# Mutating a minibinder against a phage VRR-NUC domain protein

A methionine in a loop of the target, a VRR-NUC domain-containing protein from unclassified Caudoviricetes, lies against the first and second helices of a 78-residue minibinder. All structures and outcomes here come from computation, and none has been checked in the laboratory.

Target sequence: MKFNKDIPVFGDASFRGDCKKEDLEAMDFYSWLKFNYPEHADFYIHPKAEGKRTYGQVNYEKRTGGIPTSTPDGLIMHSIPFCVELKRKDHTKSKWQDGQKDKLIGLSKRGCFVGVALGADGMKEAFLKWLEIINHQ

Starting binder: QSPEEVEREFQSVRREFLALAREMVRAGSDPENRAAKQELALLYVSFLENADSVEAIRRHRRRLRAFARRWRALEARR

Predicted structure:
């Protein structure tokens, strides 16, 4: 996929090969997050267009009529919100969805921590950078 | 609507979102509260993405307050 200079990239952009789909990478990240940072894990959501949704997403959809297609895949609510798009470890197997780049840029202008993360390891890197920022407020 | 009015309304509602989040942290981490925290996170990001007029900001405040009433009612029954 083609990166945008205004959106930080986390992980190894040189990796090529067989790798997990985004939903499995999100599960790996969430398991790590829940074990190490349970207080932040409670506000973590990976919105799914397909498959099993959390009760939180189901309730949101029932009350609002749905989740916008450009909503970031990894969200943690905070005064500096974590809004990081999760992609496969091999970024050449992923695409930008319509409006994702523009949404991330807009969220950055609203004071959110934004980026694109390549695999669960990229997401861990992004989270740890975010944690460093919020702990120095 | 002046940009100053929009910003003032935005920050007021942003503070309401964050205050509710802190209240929910104090309430604990059981599965029902975790689901509610996830719902709040989605409401908050929608607010950040779309709250660019006083009308839109007030619409998001109404959604937040309806959510808060539902969550507090459930908490009172526990």
């Amino acid at each position: 996929m083609k990166f945008n200079k205004d959106i930080p990239v986390f992980g190894d952009a040189s990796f090529r090969g067989d790798c997990k789909k985004e939903d499995l990478e999100a599960m790996d990240f969430y398991s790590w997050l829940k074990f190490n940072y349970p207080e932040h894990a409670d506000f973590y959501i990976h919105p799914k267009a397909e498959g099993k949704r959390t009760y939180g997403q189901v309730n949101y959809e029932k009350r609002t009529g749905g989740i916008p297609t450009s909503t970031p895949d990894g969200l943690i609510m905070h005064s500096i919100p974590f809004c990081v798009e999760l992609k496969r470890k091999d970024h050449t197997k992923s695409k930008w969805q319509d409006g994702q780049k523009d949404k991330l840029i807009g969220l950055s202008k609203r004071g959110c921590f934004v980026g694109v993360a390549l695999g669960a390891d990229g997401m861990k890197e992004a989270f740890l950078k975010w944690l460093e920022i919020i702990n120095h407020q | 609507q002046s940009p100053e009015e929009v910003e003032r309304e935005f920050q007021s509602v942003r503070r309401e979102f964050l205050a509710l989040a802190r209240e929910m942290v104090r309430a604990g981490s059981d599965p029902e509260n975790r689901a509610a925290k996830q719902e709040l996170a989605l409401l908050y990001v929608s607010f950040l993405e779309n709250a660019d007029s006083v009308e839109a900001i007030r619409r998001h405040r109404r959604r937040l307050r309806a959510f808060a009433r539902r969550w507090r009612a459930l908490e009172a029954r526990r």

That methionine is target M77. Each step mutates the binder and is compared with the working design, the best so far.

1. F10L+E49M is computed to be favorable. Binder L10, in helix 1, still touches target R110. In helix 2, M49 gives up the glutamate's salt bridge to target K103 but stays against K103 and L107 and adds T71. A flexible nonpolar chain may suit the leucine and the lysine's hydrocarbon stem, though neither mutation is tested alone. Both enter the working design.

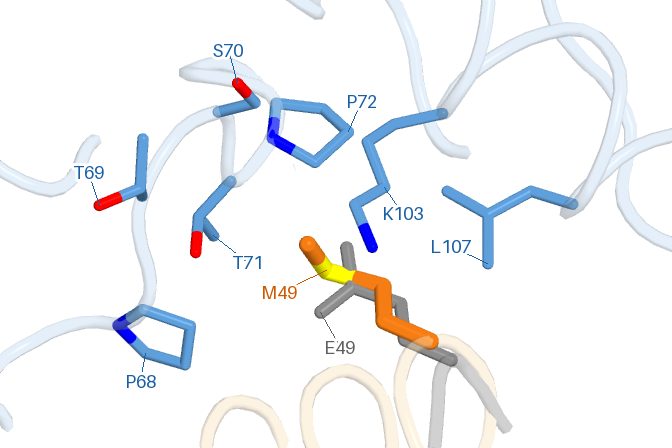
E49M near target T71, K103 and L107, with the old side chain gray, the new one orange and target residues blue. In every panel, a dashed line is a polar contact in that particular model; a bond that most other predictions lack is treated as absent in the text.

2. With A41S, predicted affinity increases. The alanine, midway along helix 2, only grazes target F43, I45 and M77, whereas serine hydrogen-bonds to the backbone of F43 and M77. Its hydroxyl probably satisfies main-chain polar groups while adding little bulk. S41 is kept.

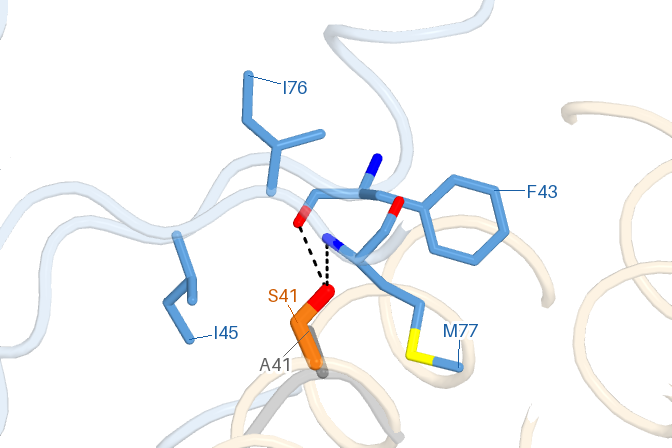
A41S near target F43, I45 and M77.

3. Predicted affinity increases with A21F+R63W. In helix 1, F21 retains the alanine's contacts with target F43 and M77 and reaches H78, plausibly covering this patch more fully. Binder W63, in helix 3, touches target T64 as the arginine did. Their separate contributions are unknown, and both join the working design.

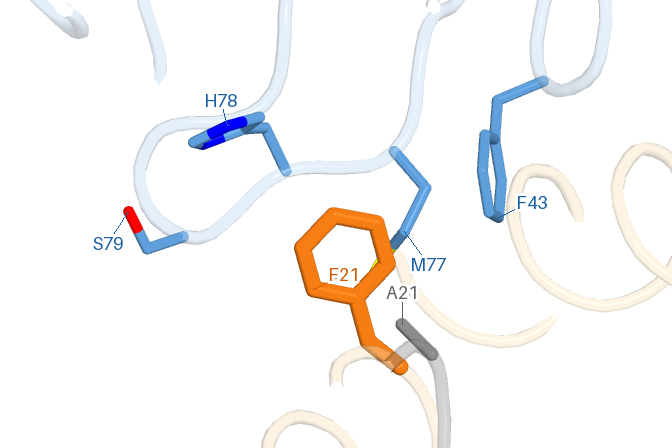
A21F near target F43, M77 and H78.

4. Q38Y is computed to be strongly unfavorable. The helix 2 glutamine hydrogen-bonds to target T54 and the backbone of Y44. Tyrosine trades these bonds for one to the target's H46 backbone and lies against I45, T54, G56 and Q57. Binder S41 also loses hold of target M77, suggesting that the ring disturbs a close polar fit. Q38 stays.

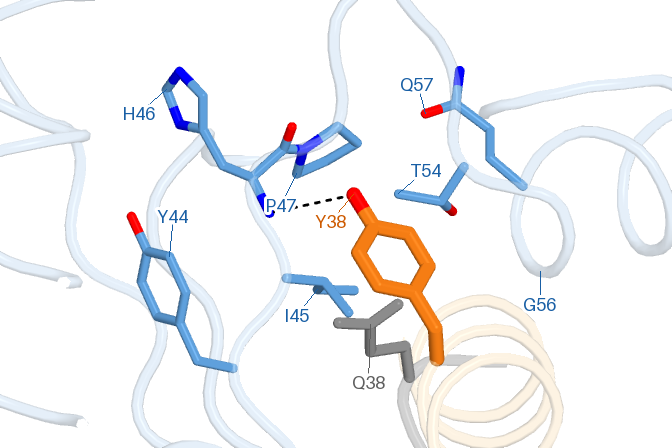
Q38Y near target Y44, H46, T54 and Q57.

5. S46E leaves predicted affinity about the same. The helix 2 serine hydrogen-bonds to target Y60. Glutamate bonds instead to target T69 and its backbone, still touching Y60 and P68 and adding T71. The exchange of polar partners appears even, and S46 is retained.

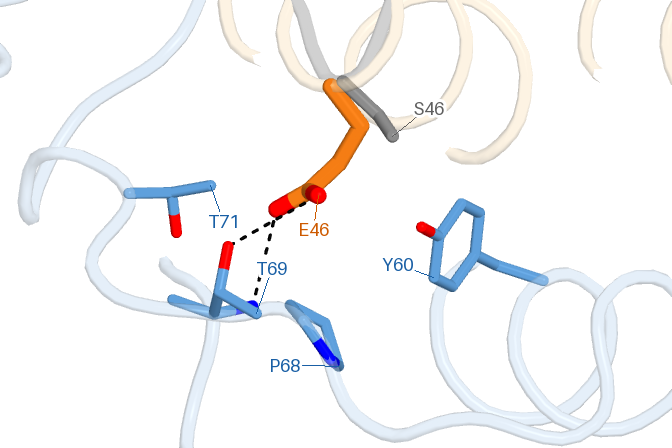
S46E near target Y60, P68, T69 and T71.

6. Predicted affinity decreases with L40Y. This helix 2 side chain moves from target M77 to F43, and M77 also loses its contact with binder F21 and its backbone bond to binder S41. The larger ring may crowd the residues gathered around the methionine. L40 stays.

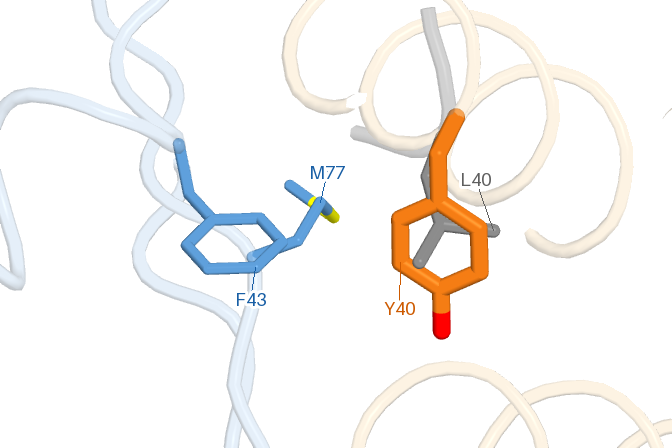
L40Y near target F43 and M77.

7. F21Q is computed to be unfavorable. Glutamine still touches target F43 and M77 and bonds to the M77 backbone, but it no longer reaches H78, and binder S41 loses its own bond to M77. The new polar contact seems a poor substitute for an aromatic surface, so F21 remains.

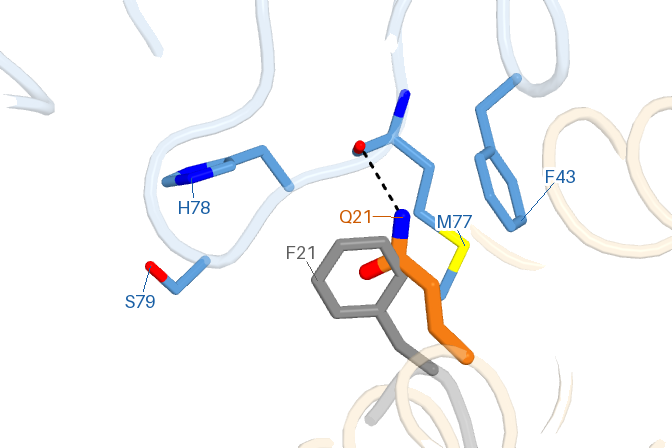
F21Q near target F43, M77 and H78.

8. For Y44H+R70H, predicted affinity decreases sharply. Binder Y44, in helix 2, rests against target M77 and P81, whereas histidine makes no lasting contact. In helix 3, H70 meets target Y55 in place of the like-charged target R63, and the binder shifts position. Losing the tyrosine's packing is a plausible cause, but R70H may contribute. Neither is kept.

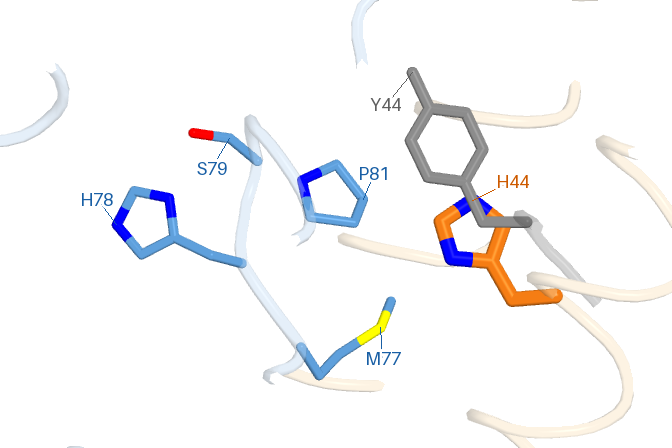
Y44H near target M77 and P81.

9. S41V+E75Q makes little difference to predicted affinity. Valine replaces the serine's backbone bonds with nonpolar contacts to target F43, I45, L75 and M77. Binder position 75, in helix 3, has no persistent contact either way. A snug hydrophobic fit apparently can stand in for the hydrogen bonds. The working design is unchanged.

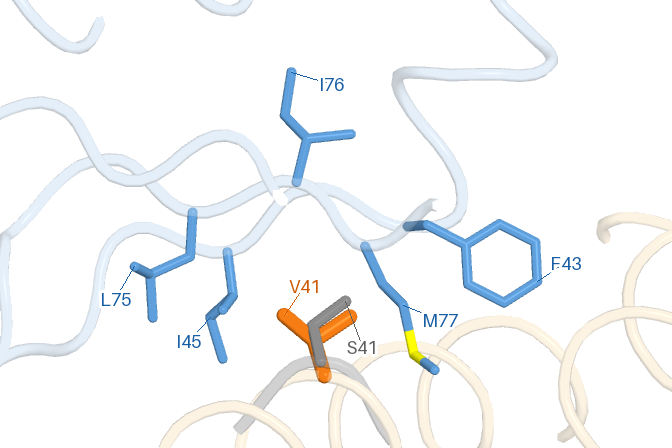
S41V near target F43, I45, L75 and M77.

10. R34K+L42K, both in helix 2, is computed to be unfavorable. Binder K34 touches target D42 as the arginine did. Binder L42 sits among target I45, P47, Q57 and Y60, and lysine keeps only I45 while forming a salt bridge with E50. Binder Q38 also loses its bond to target T54. The ion pair probably fails to repay these losses, although the mutations are not separated. Both are discarded.

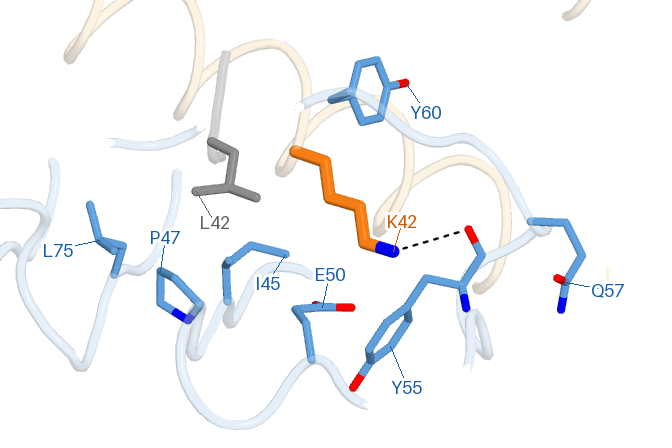
L42K near target I45, P47, E50 and Y60.

11. Q38L decreases predicted affinity. Leucine touches target F43, Y44, I45 and T54 but cannot make the glutamine's side-chain hydrogen bonds, and binder S41 again lets go of target M77. Together with step 4, this suggests that the position needs well-placed polar groups more than added surface. Q38 is retained.

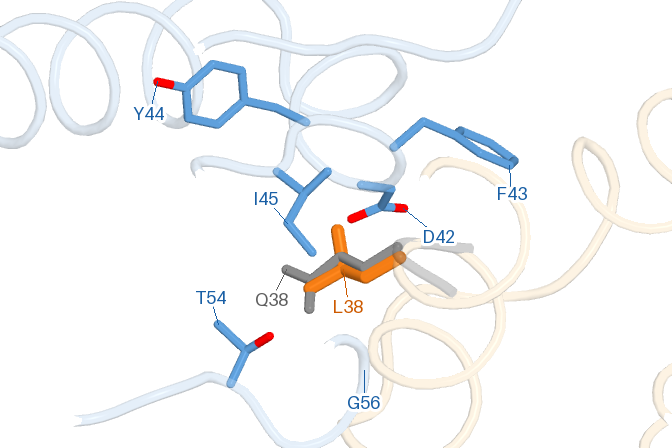
Q38L near target Y44, I45 and T54.

12. F21Y+L40I is computed to be roughly neutral. Y21 preserves the ring's contacts with target F43, M77 and H78, while I40 moves from M77 to F43. Tyrosine makes the same switch in step 6, so its bulk may matter more there than the change of partner. The pair is not adopted.

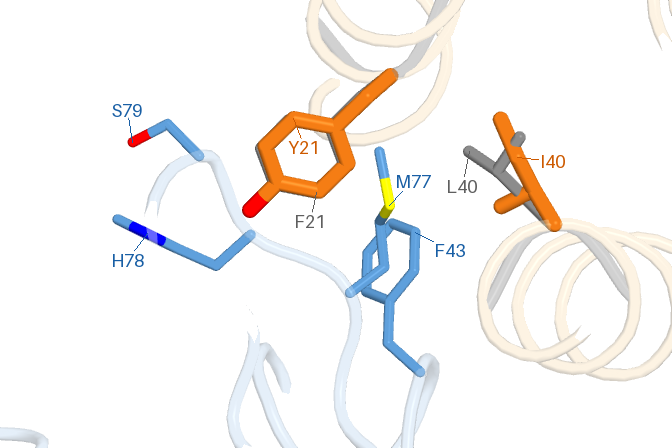
F21Y+L40I near target F43, M77 and H78.

13. Predicted affinity decreases greatly with E39D+L48I, both in helix 2. The shorter D39 leaves target N59 and Y60 for the backbone of G56 and Q57. I48 keeps the main-chain bond to target R110 and adds packing against R110 and C112. Binder Q38 loses its bond to target T54, so the aspartate may pull this region out of register, but neither mutation is isolated. Both are dropped.

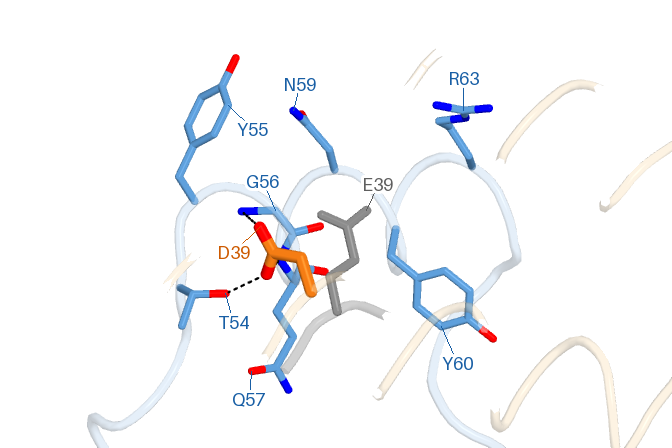
E39D near target G56, Q57, N59 and Y60.

14. A35Q+S41W is computed to be highly unfavorable. Q35, early in helix 2, touches target Y55 as the alanine did. W41 exchanges the serine's backbone bonds for contacts with target I45, L75, I76, M77, P81 and C83, while binder L40 loses target M77 and binder L42 loses target P47. Tryptophan probably overfills a space that accepts valine, though A35Q may share responsibility. Neither is carried forward.

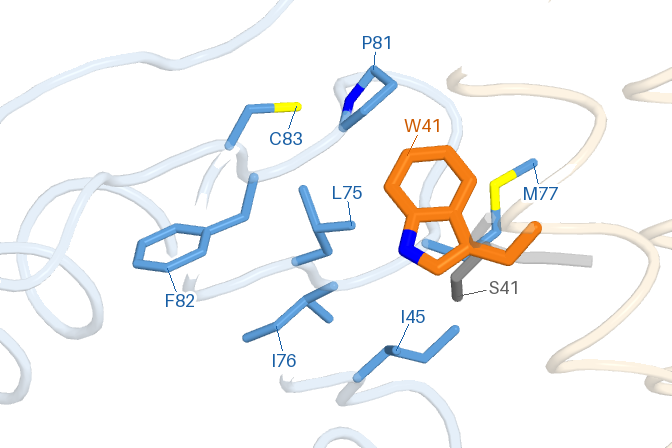
S41W near target I45, L75, M77, P81 and C83.

15. L48D causes a large decrease in predicted affinity. The main-chain bond to target R110 survives, yet the binder settles differently, and binder S29 and F21 lose target D42 and H78, respectively. The contacts at position 48 do not explain this. One possibility is that a charge is poorly tolerated near target P81. L48 stays.

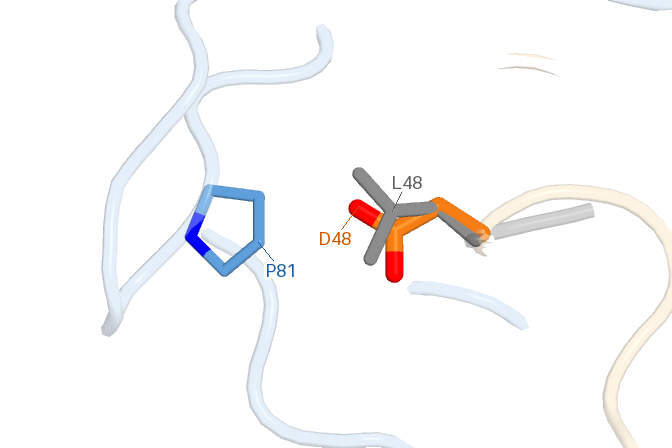
L48D near target P81, with the old binder laid onto the new pose.

16. F21Y alone leaves predicted affinity essentially unchanged. Either ring touches target F43, M77 and H78, so the hydroxyl seems to add nothing. This also suggests that L40I is close to neutral in step 12. F21 is retained.

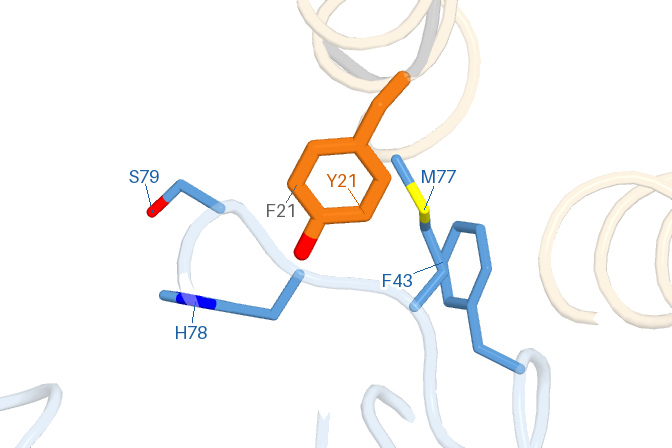
F21Y near target F43, M77 and H78.

17. With S41A+M49R, predicted affinity decreases steeply. A41 touches target I45 but lacks the serine's backbone bonds, undoing step 2. R49 stays against target K103 and L107 but loses the methionine's contacts with P68 and T71, and the binder shifts. A positive charge beside the target lysine may compound the loss at position 41. Both mutations are set aside.

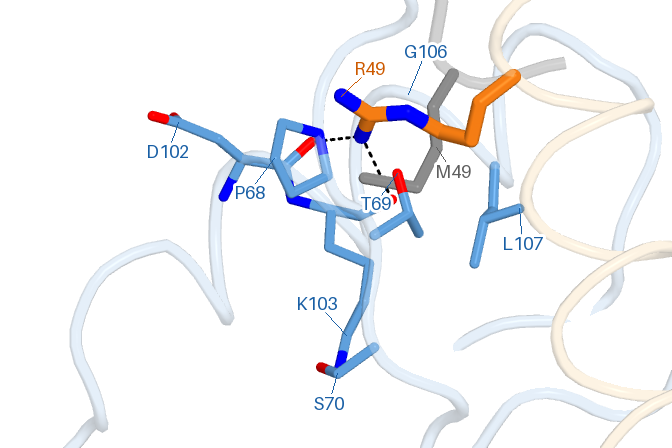
M49R near target P68, K103 and L107.

18. L48V+N50D, at the end of helix 2, is computed to be about neutral. V48 keeps the main-chain bond to target R110 and adds contact with L107 and R110. D50 rests against target P68, which the asparagine only brushes. Binder L10 and A51 lose target R110, perhaps cancelling these gains, and the working design stands.

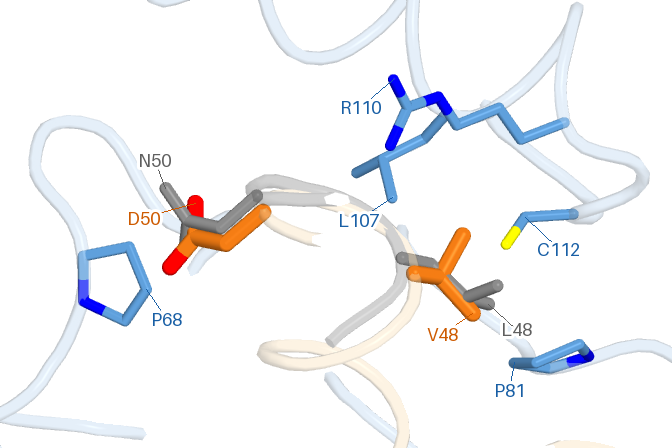
L48V+N50D near target P68, L107 and R110.

The best design overall is the one from step 3, carrying F10L+A21F+A41S+E49M+R63W. Its predicted affinity is far higher than that of the starting binder, and its interface is modelled with confidence.

Final binder: QSPEEVERELQSVRREFLALFREMVRAGSDPENRAAKQELSLLYVSFLMNADSVEAIRRHRRWLRAFARRWRALEARR

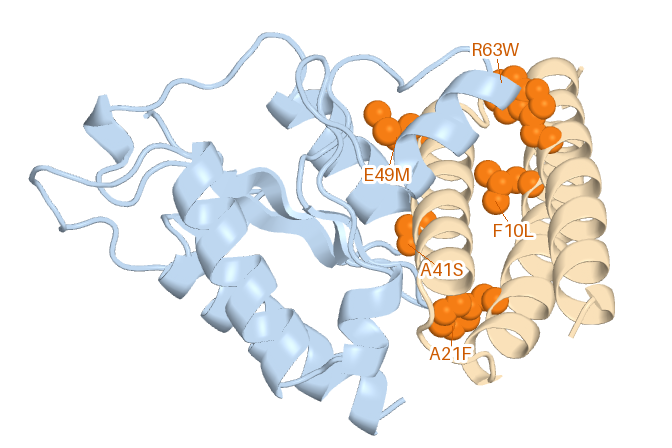
The final complex, with the target pale blue, the binder pale orange and side chains that differ from the start shown as orange spheres.

The predictions favor an interface carried by helix 2, with helix 1 helping to cover target F43, M77 and H78. Around this patch, they favor phenylalanine or tyrosine at binder position 21, leucine or isoleucine at 40, and serine or valine at 41. Glutamine is preferred at 38, where it bonds to target T54 and the Y44 backbone, and a nonpolar residue at 48, whose main chain meets target R110. Position 46 accepts serine or glutamate. Evidence from paired mutations also supports keeping binder E39 and L42 against target Y60, binder Y44 against target M77 and P81, and binder M49 beside target K103 and L107.

The predictions disfavor tyrosine or leucine at 38, tyrosine at 40, glutamine at 21 and aspartate at 48. Less certainly, they argue against tryptophan at 41 and positive charges at 42 or 49. Overall, they favor side chains that fit the available space and preserve their neighbors' interactions over those that simply touch more of the target.